# Designing a minibinder against a Streptomyces antibiotic biosynthesis monooxygenase

This site posed a mixed chemical problem: a binder had to satisfy the backbone hydrogen-bonding groups of exposed strands while covering hydrophobic helix faces interspersed with charged residues. The target was an antibiotic biosynthesis monooxygenase from Streptomyces, possibly a single domain of it. All structures and binding effects here were computed, and none should be taken as an experimental result.

Target sequence: MKVRDGCAEAFERTWRDAAAMTSDYPGALAQTMLRSPDDPLRYTITADWDSRENLAKYQLSEDRKALSATLDQLRESATKSLLDVVAHIGSSTASTTKGTVGT

Starting 64-residue binder: QSLEERFERLLTALLRAMFMEMMLEAAAAAEEEEEKKKKGRVRMVFEFDLERIMRITEEMLRQQ

The predicted pose of the binder on its target:
Amino acid sequence: MKVRDGCAEAFERTWRDAAAMTSDYPGALAQTMLRSPDDPLRYTITADWDSRENLAKYQLSEDRKALSATLDQLRESATKSLLDVVAHIGSSTASTTKGTVGT
Amino acid sequence: QSLEERFERLLTALLRAMFMEMMLEAAAAAEEEEEKKKKGRVRMVFEFDLERIMRITEEMLRQQ
């Protein structure tokens, strides 16, 4: 039980580090990590890019050359999709958000 | 050195590999699209179970 608690924290930290590296790529807009309230070890990660063109330029170092067969089991248990963002509506006051909310 | 330390180190390596592969597969799919579809904002969505990652990590430690 305690090991599992530490594992979730380590996982979230590792993702933040990886996301920081990705954020330097041209066209990387946002990355989000979500956790299901009903299934506490089920996560959803999203990554937004301004275009498929810029996403396609995401380049790996030589680090990708060896994926173990064990990682194949992980892929089979996960779902992945690449979606067009046809609309994204934010608050019309997002850029002028009154800082008083931070009270 | 400790079993818990080795577990966390291996888990971290596995997670890094997973994120890198996830993004690479999305990039490859984006590369293969028709040119007219390469414009416009996209969102990659990846859902997984951390418990499965931890079990895989434990199994890998047993093999060492």

The binder had a long first helix, a loop, a strand and a second helix. Each design was made from the best one so far, the incumbent, and compared with it. Edits always refer to binder residues.

## The strand and the first helix

The first design was A29->Q + M44->V + F46->M. Helix residue A29 had no steady contact, while on the strand M44 lay against target A47 and F46 against target A78 and K80. It came out ahead in the prediction and became the incumbent. Q29 hydrogen-bonded to target K80 and touched L82, V44 met K80, and both strand positions kept their backbone hydrogen bonds. The new polar contact may have helped, though no edit was tested alone.

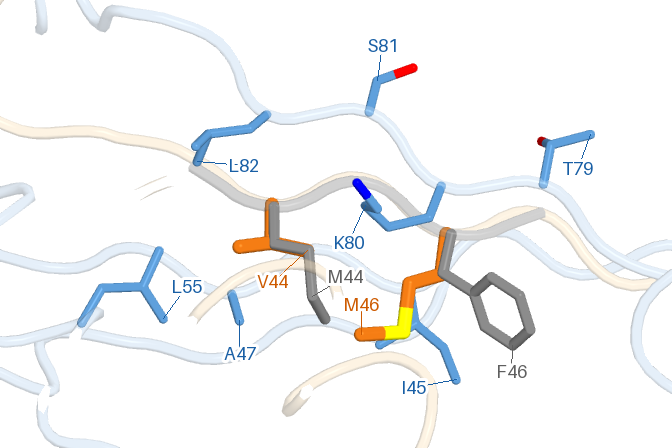
M44->V and F46->M near target I45, A47 and K80, with old side chains gray, new ones orange and target residues blue. Throughout, dashed lines are the polar contacts of just the one model drawn; the discussion ignores those that don't recur across predictions.

Next came L24->S + R43->N + D49->E. Helix residue L24 had covered target Y58, Q59 and L60; on the strand, R43 formed a salt bridge with target D48, and D49 a backbone bond with target S77. This was a poorer predicted binder. S24 barely reached the target, N43 traded the salt bridge for a hydrogen bond, and E49 sat near the like-charged target D39. Lost hydrophobic cover and charge repulsion were both plausible costs.

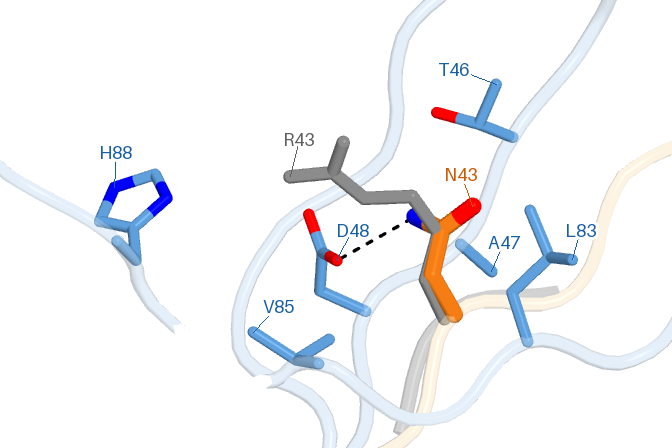
R43->N beside target T46, D48 and L83.

L11->I + M18->I + L24->W changed three first-helix residues, which had touched target C7, L74 and the Y58–L60 loop, respectively. The combination was predicted to impair binding. Both isoleucines kept the old partners, and W24 still met target Y58 and L60 but no longer Q59. Beta-branched residues suit helices less well than leucine or methionine, which may have mattered as much as the bulky tryptophan.

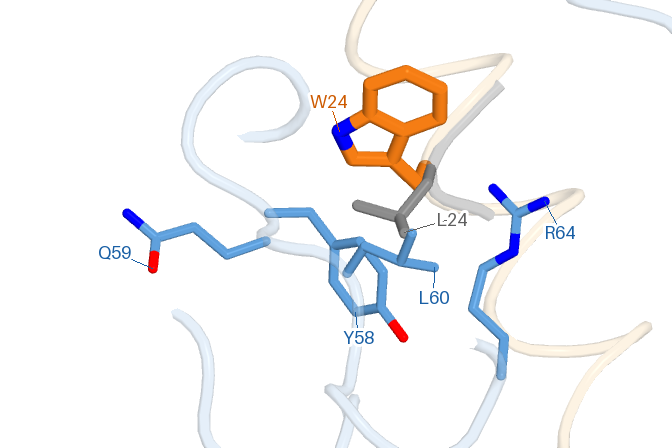
L24->W beside target Y58, Q59 and L60.

In A30->E + V44->I, the helix alanine had nestled against target R52, L55 and A56, and the strand valine against target K80. The design fell far behind in the prediction. E30 held no steady contact, I44 touched target L55 instead of K80, and binder Q29 lost its hydrogen bond. A charged side chain probably fitted poorly where a methyl group had allowed the helices to approach closely.

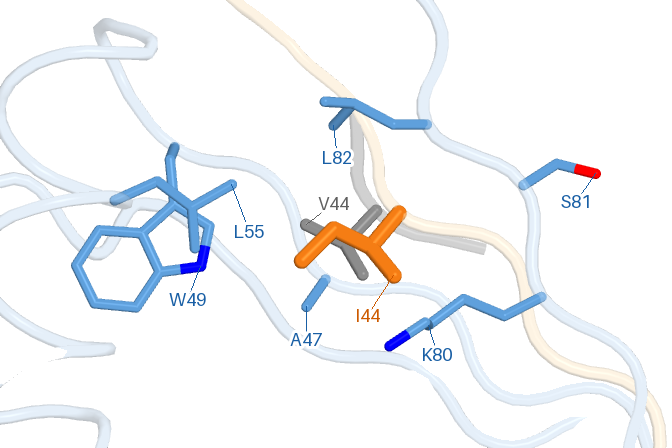
V44->I among target A47, L55, K80 and L82.

## The polar edges and the aromatic patch

E21->N + E34->D shortened two acidic residues on the first helix. E21 had formed a salt bridge with target R64, while E34 only grazed target R52. The pair was predicted to improve binding and was carried forward. N21 rested on target L71, and D34 remained peripheral. A neutral amide may have suited that leucine better than a charge did, but the contacts offered no firm explanation.

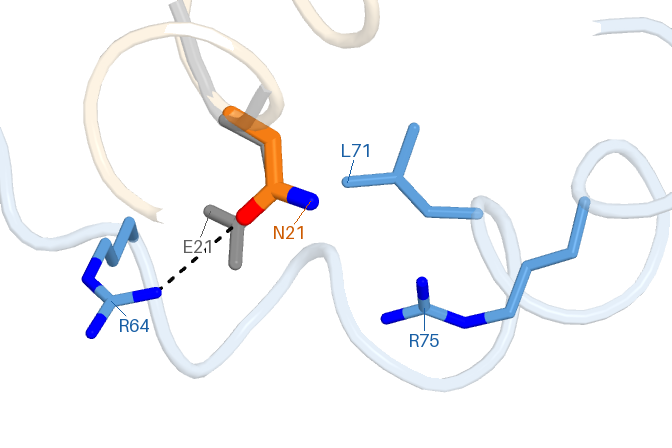
E21->N near target R64, L71 and R75.

E31->V + M46->L followed. Helix residue E31 had only brushed target A56, and strand residue M46 lay against target I45 and K80. The result came out behind in the prediction. V31 added no real contact, while L46 kept its backbone bond but lost the side-chain packing. Unbranched methionine may have fitted this space more easily than leucine.

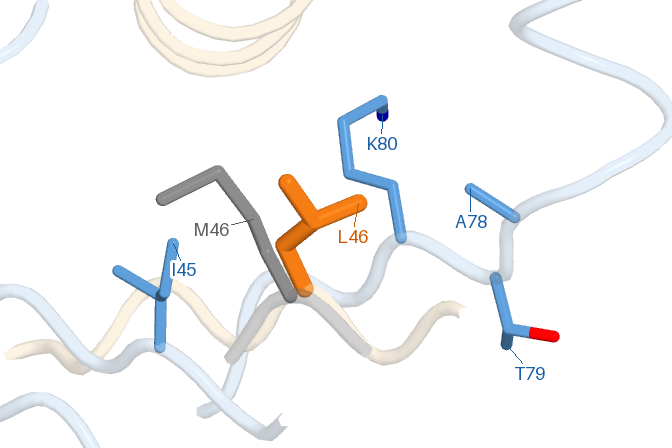
M46->L beside target I45, A78 and K80.

Another design combined L15->E + F19->L + R41->Q. On the first helix, L15 had touched target F11 and T14, and F19 had spanned target F11, T14, W15, A18 and I45; loop residue R41 formed a salt bridge with target D48. It was a far poorer predicted binder. E15 hydrogen-bonded to target W15, L19 had no steady partner, and Q41 lost the salt bridge. Removing a well-embedded ring while adding a charge to the same hydrophobic patch was the likeliest cause.

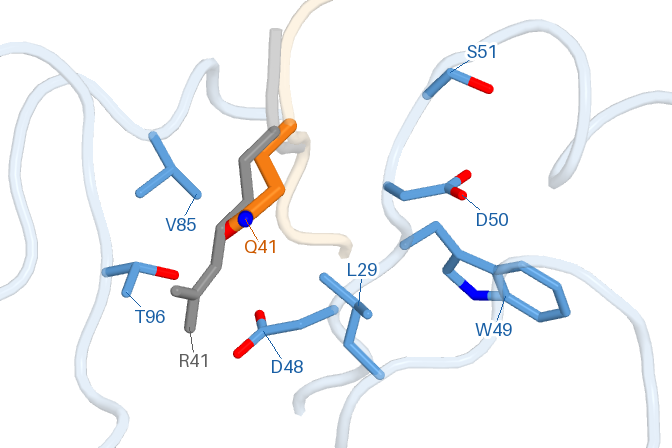
R41->Q near target L29, D48, D50 and V85.

With M20->Q + K37->G + E51->A, the old contacts were first-helix M20 on target L60 and second-helix E51 on target L41; loop residue K37 had no steady partner. This design was a better predicted binder and took over as incumbent. Q20 kept L60 and added a hydrogen bond to target R64, A51 still touched L41, and G37 stayed clear. Glutamine plausibly served both neighbors, its methylenes meeting the leucine and its amide the arginine, though the other edits may have contributed.

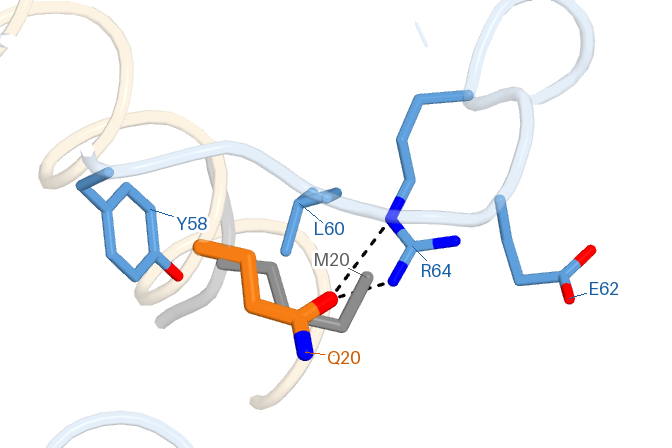
M20->Q near target Y58, L60 and R64.

## The flanks of both helices

T12->L + D49->S + I56->W touched both helices and the strand. T12 had grazed target A10 and T14, D49 had a salt bridge to target R42 and a backbone bond to S77, and I56 lay on target L74. The prediction put it behind the incumbent. L12 reached target A10 and F11, and W56 added target Q73, but S49 lost both polar links. The extra packing apparently did not make up for loosening the strand's end.

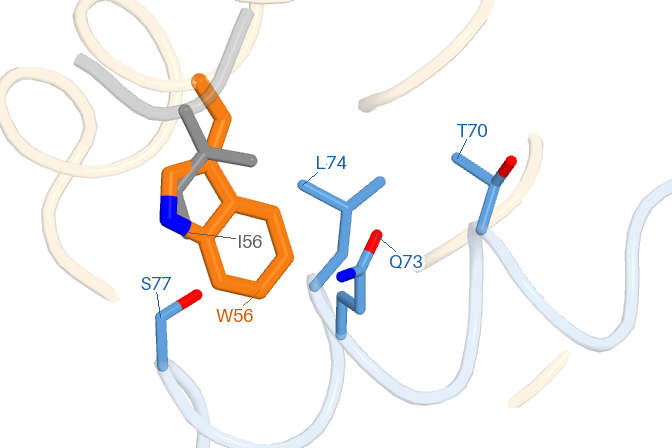
I56->W beside target T70, Q73 and L74.

A30->R + D34->L replaced the alanine tucked against target R52, L55 and A56, and an aspartate that by then touched target E53. It was predicted to impair binding severely. R30 found no steady contact, L34 met target R52, and binder M23 and L24 lost packing farther along the helix. Both charges had now fared badly at position 30, suggesting a lack of room, although each came with a second edit.

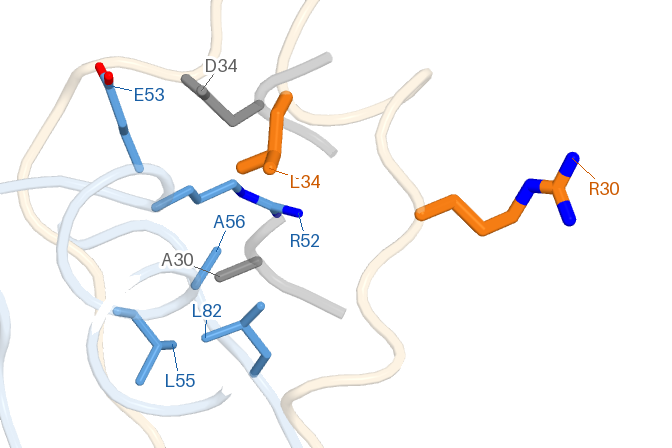
A30->R and D34->L near target R52, E53, L55 and A56.

R43->H + R52->E removed two binder arginines, which had formed salt bridges with target D48 and E76, respectively. Predicted binding was essentially unchanged, and the incumbent stayed. H43 hydrogen-bonded to D48 and kept its backbone bond to target L83, while E52 still touched target S77. Neither bridge seemed essential, though a new one between binder E25 and target R75 may have compensated.

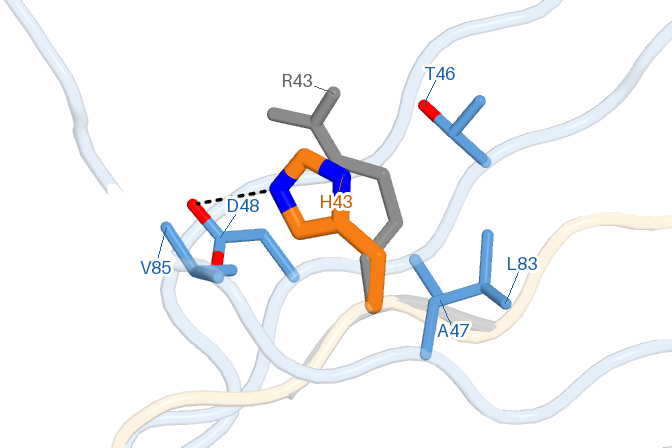
R43->H beside target T46, D48 and V85.

In L15->F + E25->Y + K39->T, L15 had rested on target F11, while helix residue E25 and loop residue K39 only skimmed target K80 and R52. This made a poorer predicted binder. F15 reached target F11, T14, W15 and I45, and the other two stayed marginal, but binder A17 and N21 lost target L71. The larger ring may have nudged the helix out of place.

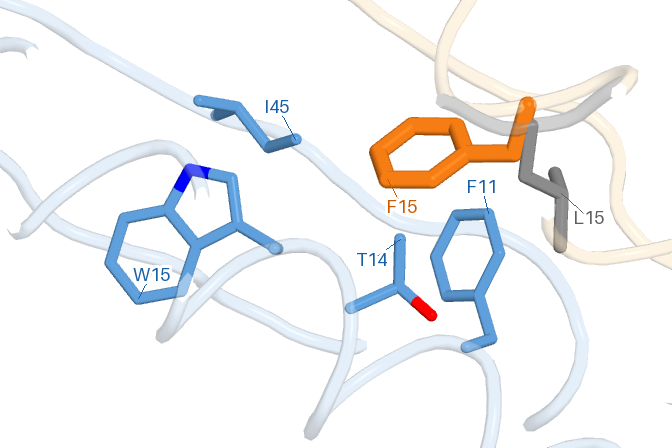
L15->F among target F11, T14, W15 and I45.

## The strand and its junctions

V44->W + L50->V enlarged a strand residue whose steady contact was then its backbone bond to target A47, and shrank a second-helix leucine lying on target A8, F11 and L41. It came out behind in the prediction. W44 spread over target K80, S81 and L82, while binder Q29 lost its hydrogen bond to K80; V50 exchanged target A8 for Y43. The tryptophan may have crowded the glutamine out.

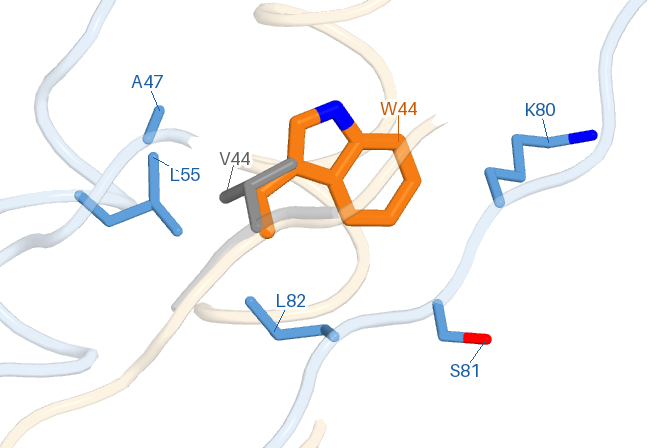
W44 from the V44->W edit beside target K80, S81 and L82.

R41->M + L50->F altered the same leucine, along with the loop arginine that bridged to target D48 and lay on L29, D50 and V85. The design came out level in the prediction and was not kept. M41 lost the bridge but held target L29 and V85, backbone bond included, and F50 touched target C7, F11, L41 and Y43. Position 41 seemed able to manage without charge, unless the phenylalanine masked a loss.

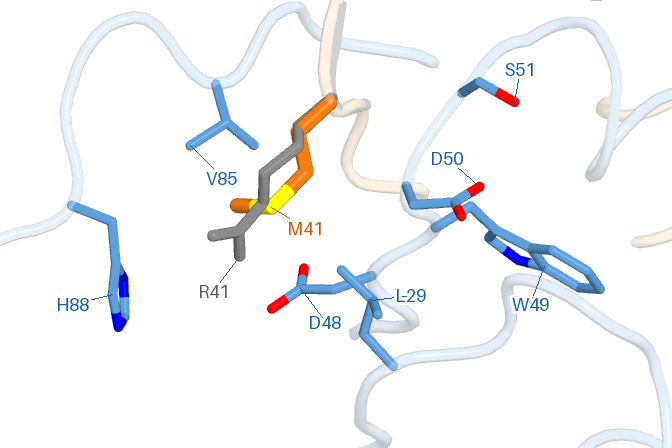
R41->M near target L29, D48 and V85.

For V42->L + I53->K, strand residue V42 had sat against target R52 and L82, and second-helix I53 against target L74 and S77. The outcome was a much poorer predicted binder. L42 added packing on target W49 and S51, and K53 hydrogen-bonded to target S77 and the L74 backbone, but binder D49 lost its backbone bond to S77. Partly burying a lysine, or overfilling the valine's space, could have outweighed the new contacts.

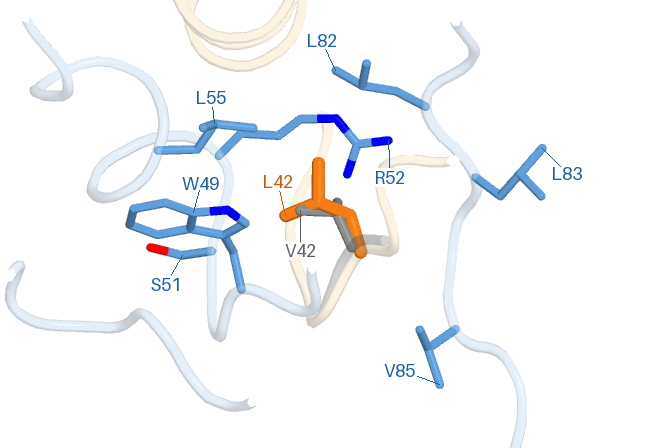
V42->L among target W49, S51, R52 and L82.

R16->K + V45->F + A51->Q changed residues that had touched target T14, T46 and L41, respectively. It made no clear difference to predicted binding and was set aside. K16 barely met T14, strand residue F45 extended to target T44 and L83, and Q51 kept L41. That face of the strand appeared to accept a ring without an evident reward.

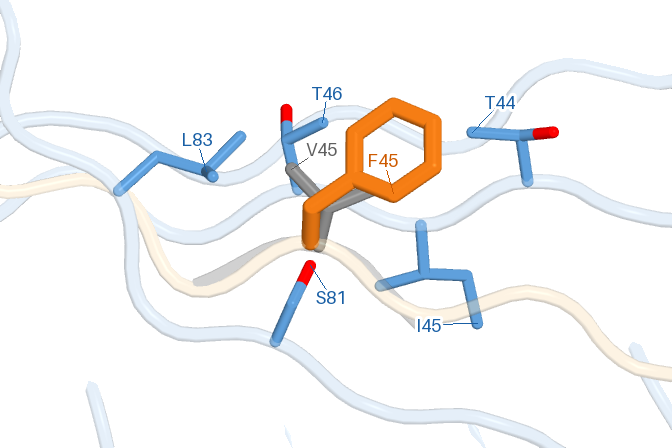
V45->F beside target T44, T46 and L83.

## The whole interface

The best design carried A29->Q + M44->V + F46->M, then E21->N + E34->D, then M20->Q + K37->G + E51->A. It was a far better predicted binder than the start, with a confidently modelled interface.

Final sequence: QSLEERFERLLTALLRAMFQNMMLEAAAQAEEEDEKGKKGRVRVVMEFDLARIMRITEEMLRQQ

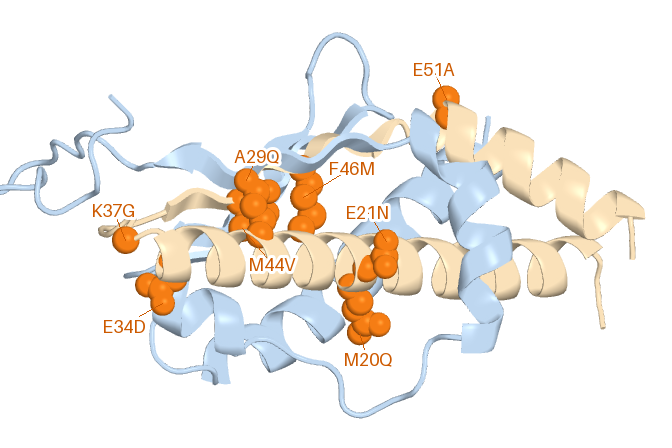
The final complex, with the target pale blue, the binder pale orange and side chains that differ from the start as orange spheres.

Because edits came in groups, the preferences at single positions remained inferences. The predictions favored a binder strand, roughly positions 42 to 49, hydrogen-bonded through its backbone to the target strands on both sides. Its preferred side chains were valine at 42 and 44, methionine at 46 and aspartate at 49, near target R42.

Around that strand, they favored hydrophobic cover of matching size: binder L15, F19, F48 and a leucine or phenylalanine at 50 for the patch around target F11, W15 and I45; L24 for the target's Y58–L60 loop; and I53 for target L74. Position 30 did best as alanine, close against target L55 and A56. Neutral amides at binder 20, 21 and 29 suited the borders near target R64, L71 and K80, while the arginines at binder 41, 43 and 52 appeared replaceable.

The predictions argued against long charged residues at binder 30, charges at 15 or 53, shrinking F19, and adding bulk at 15, 24, 42 or 44 simply to touch more of the target.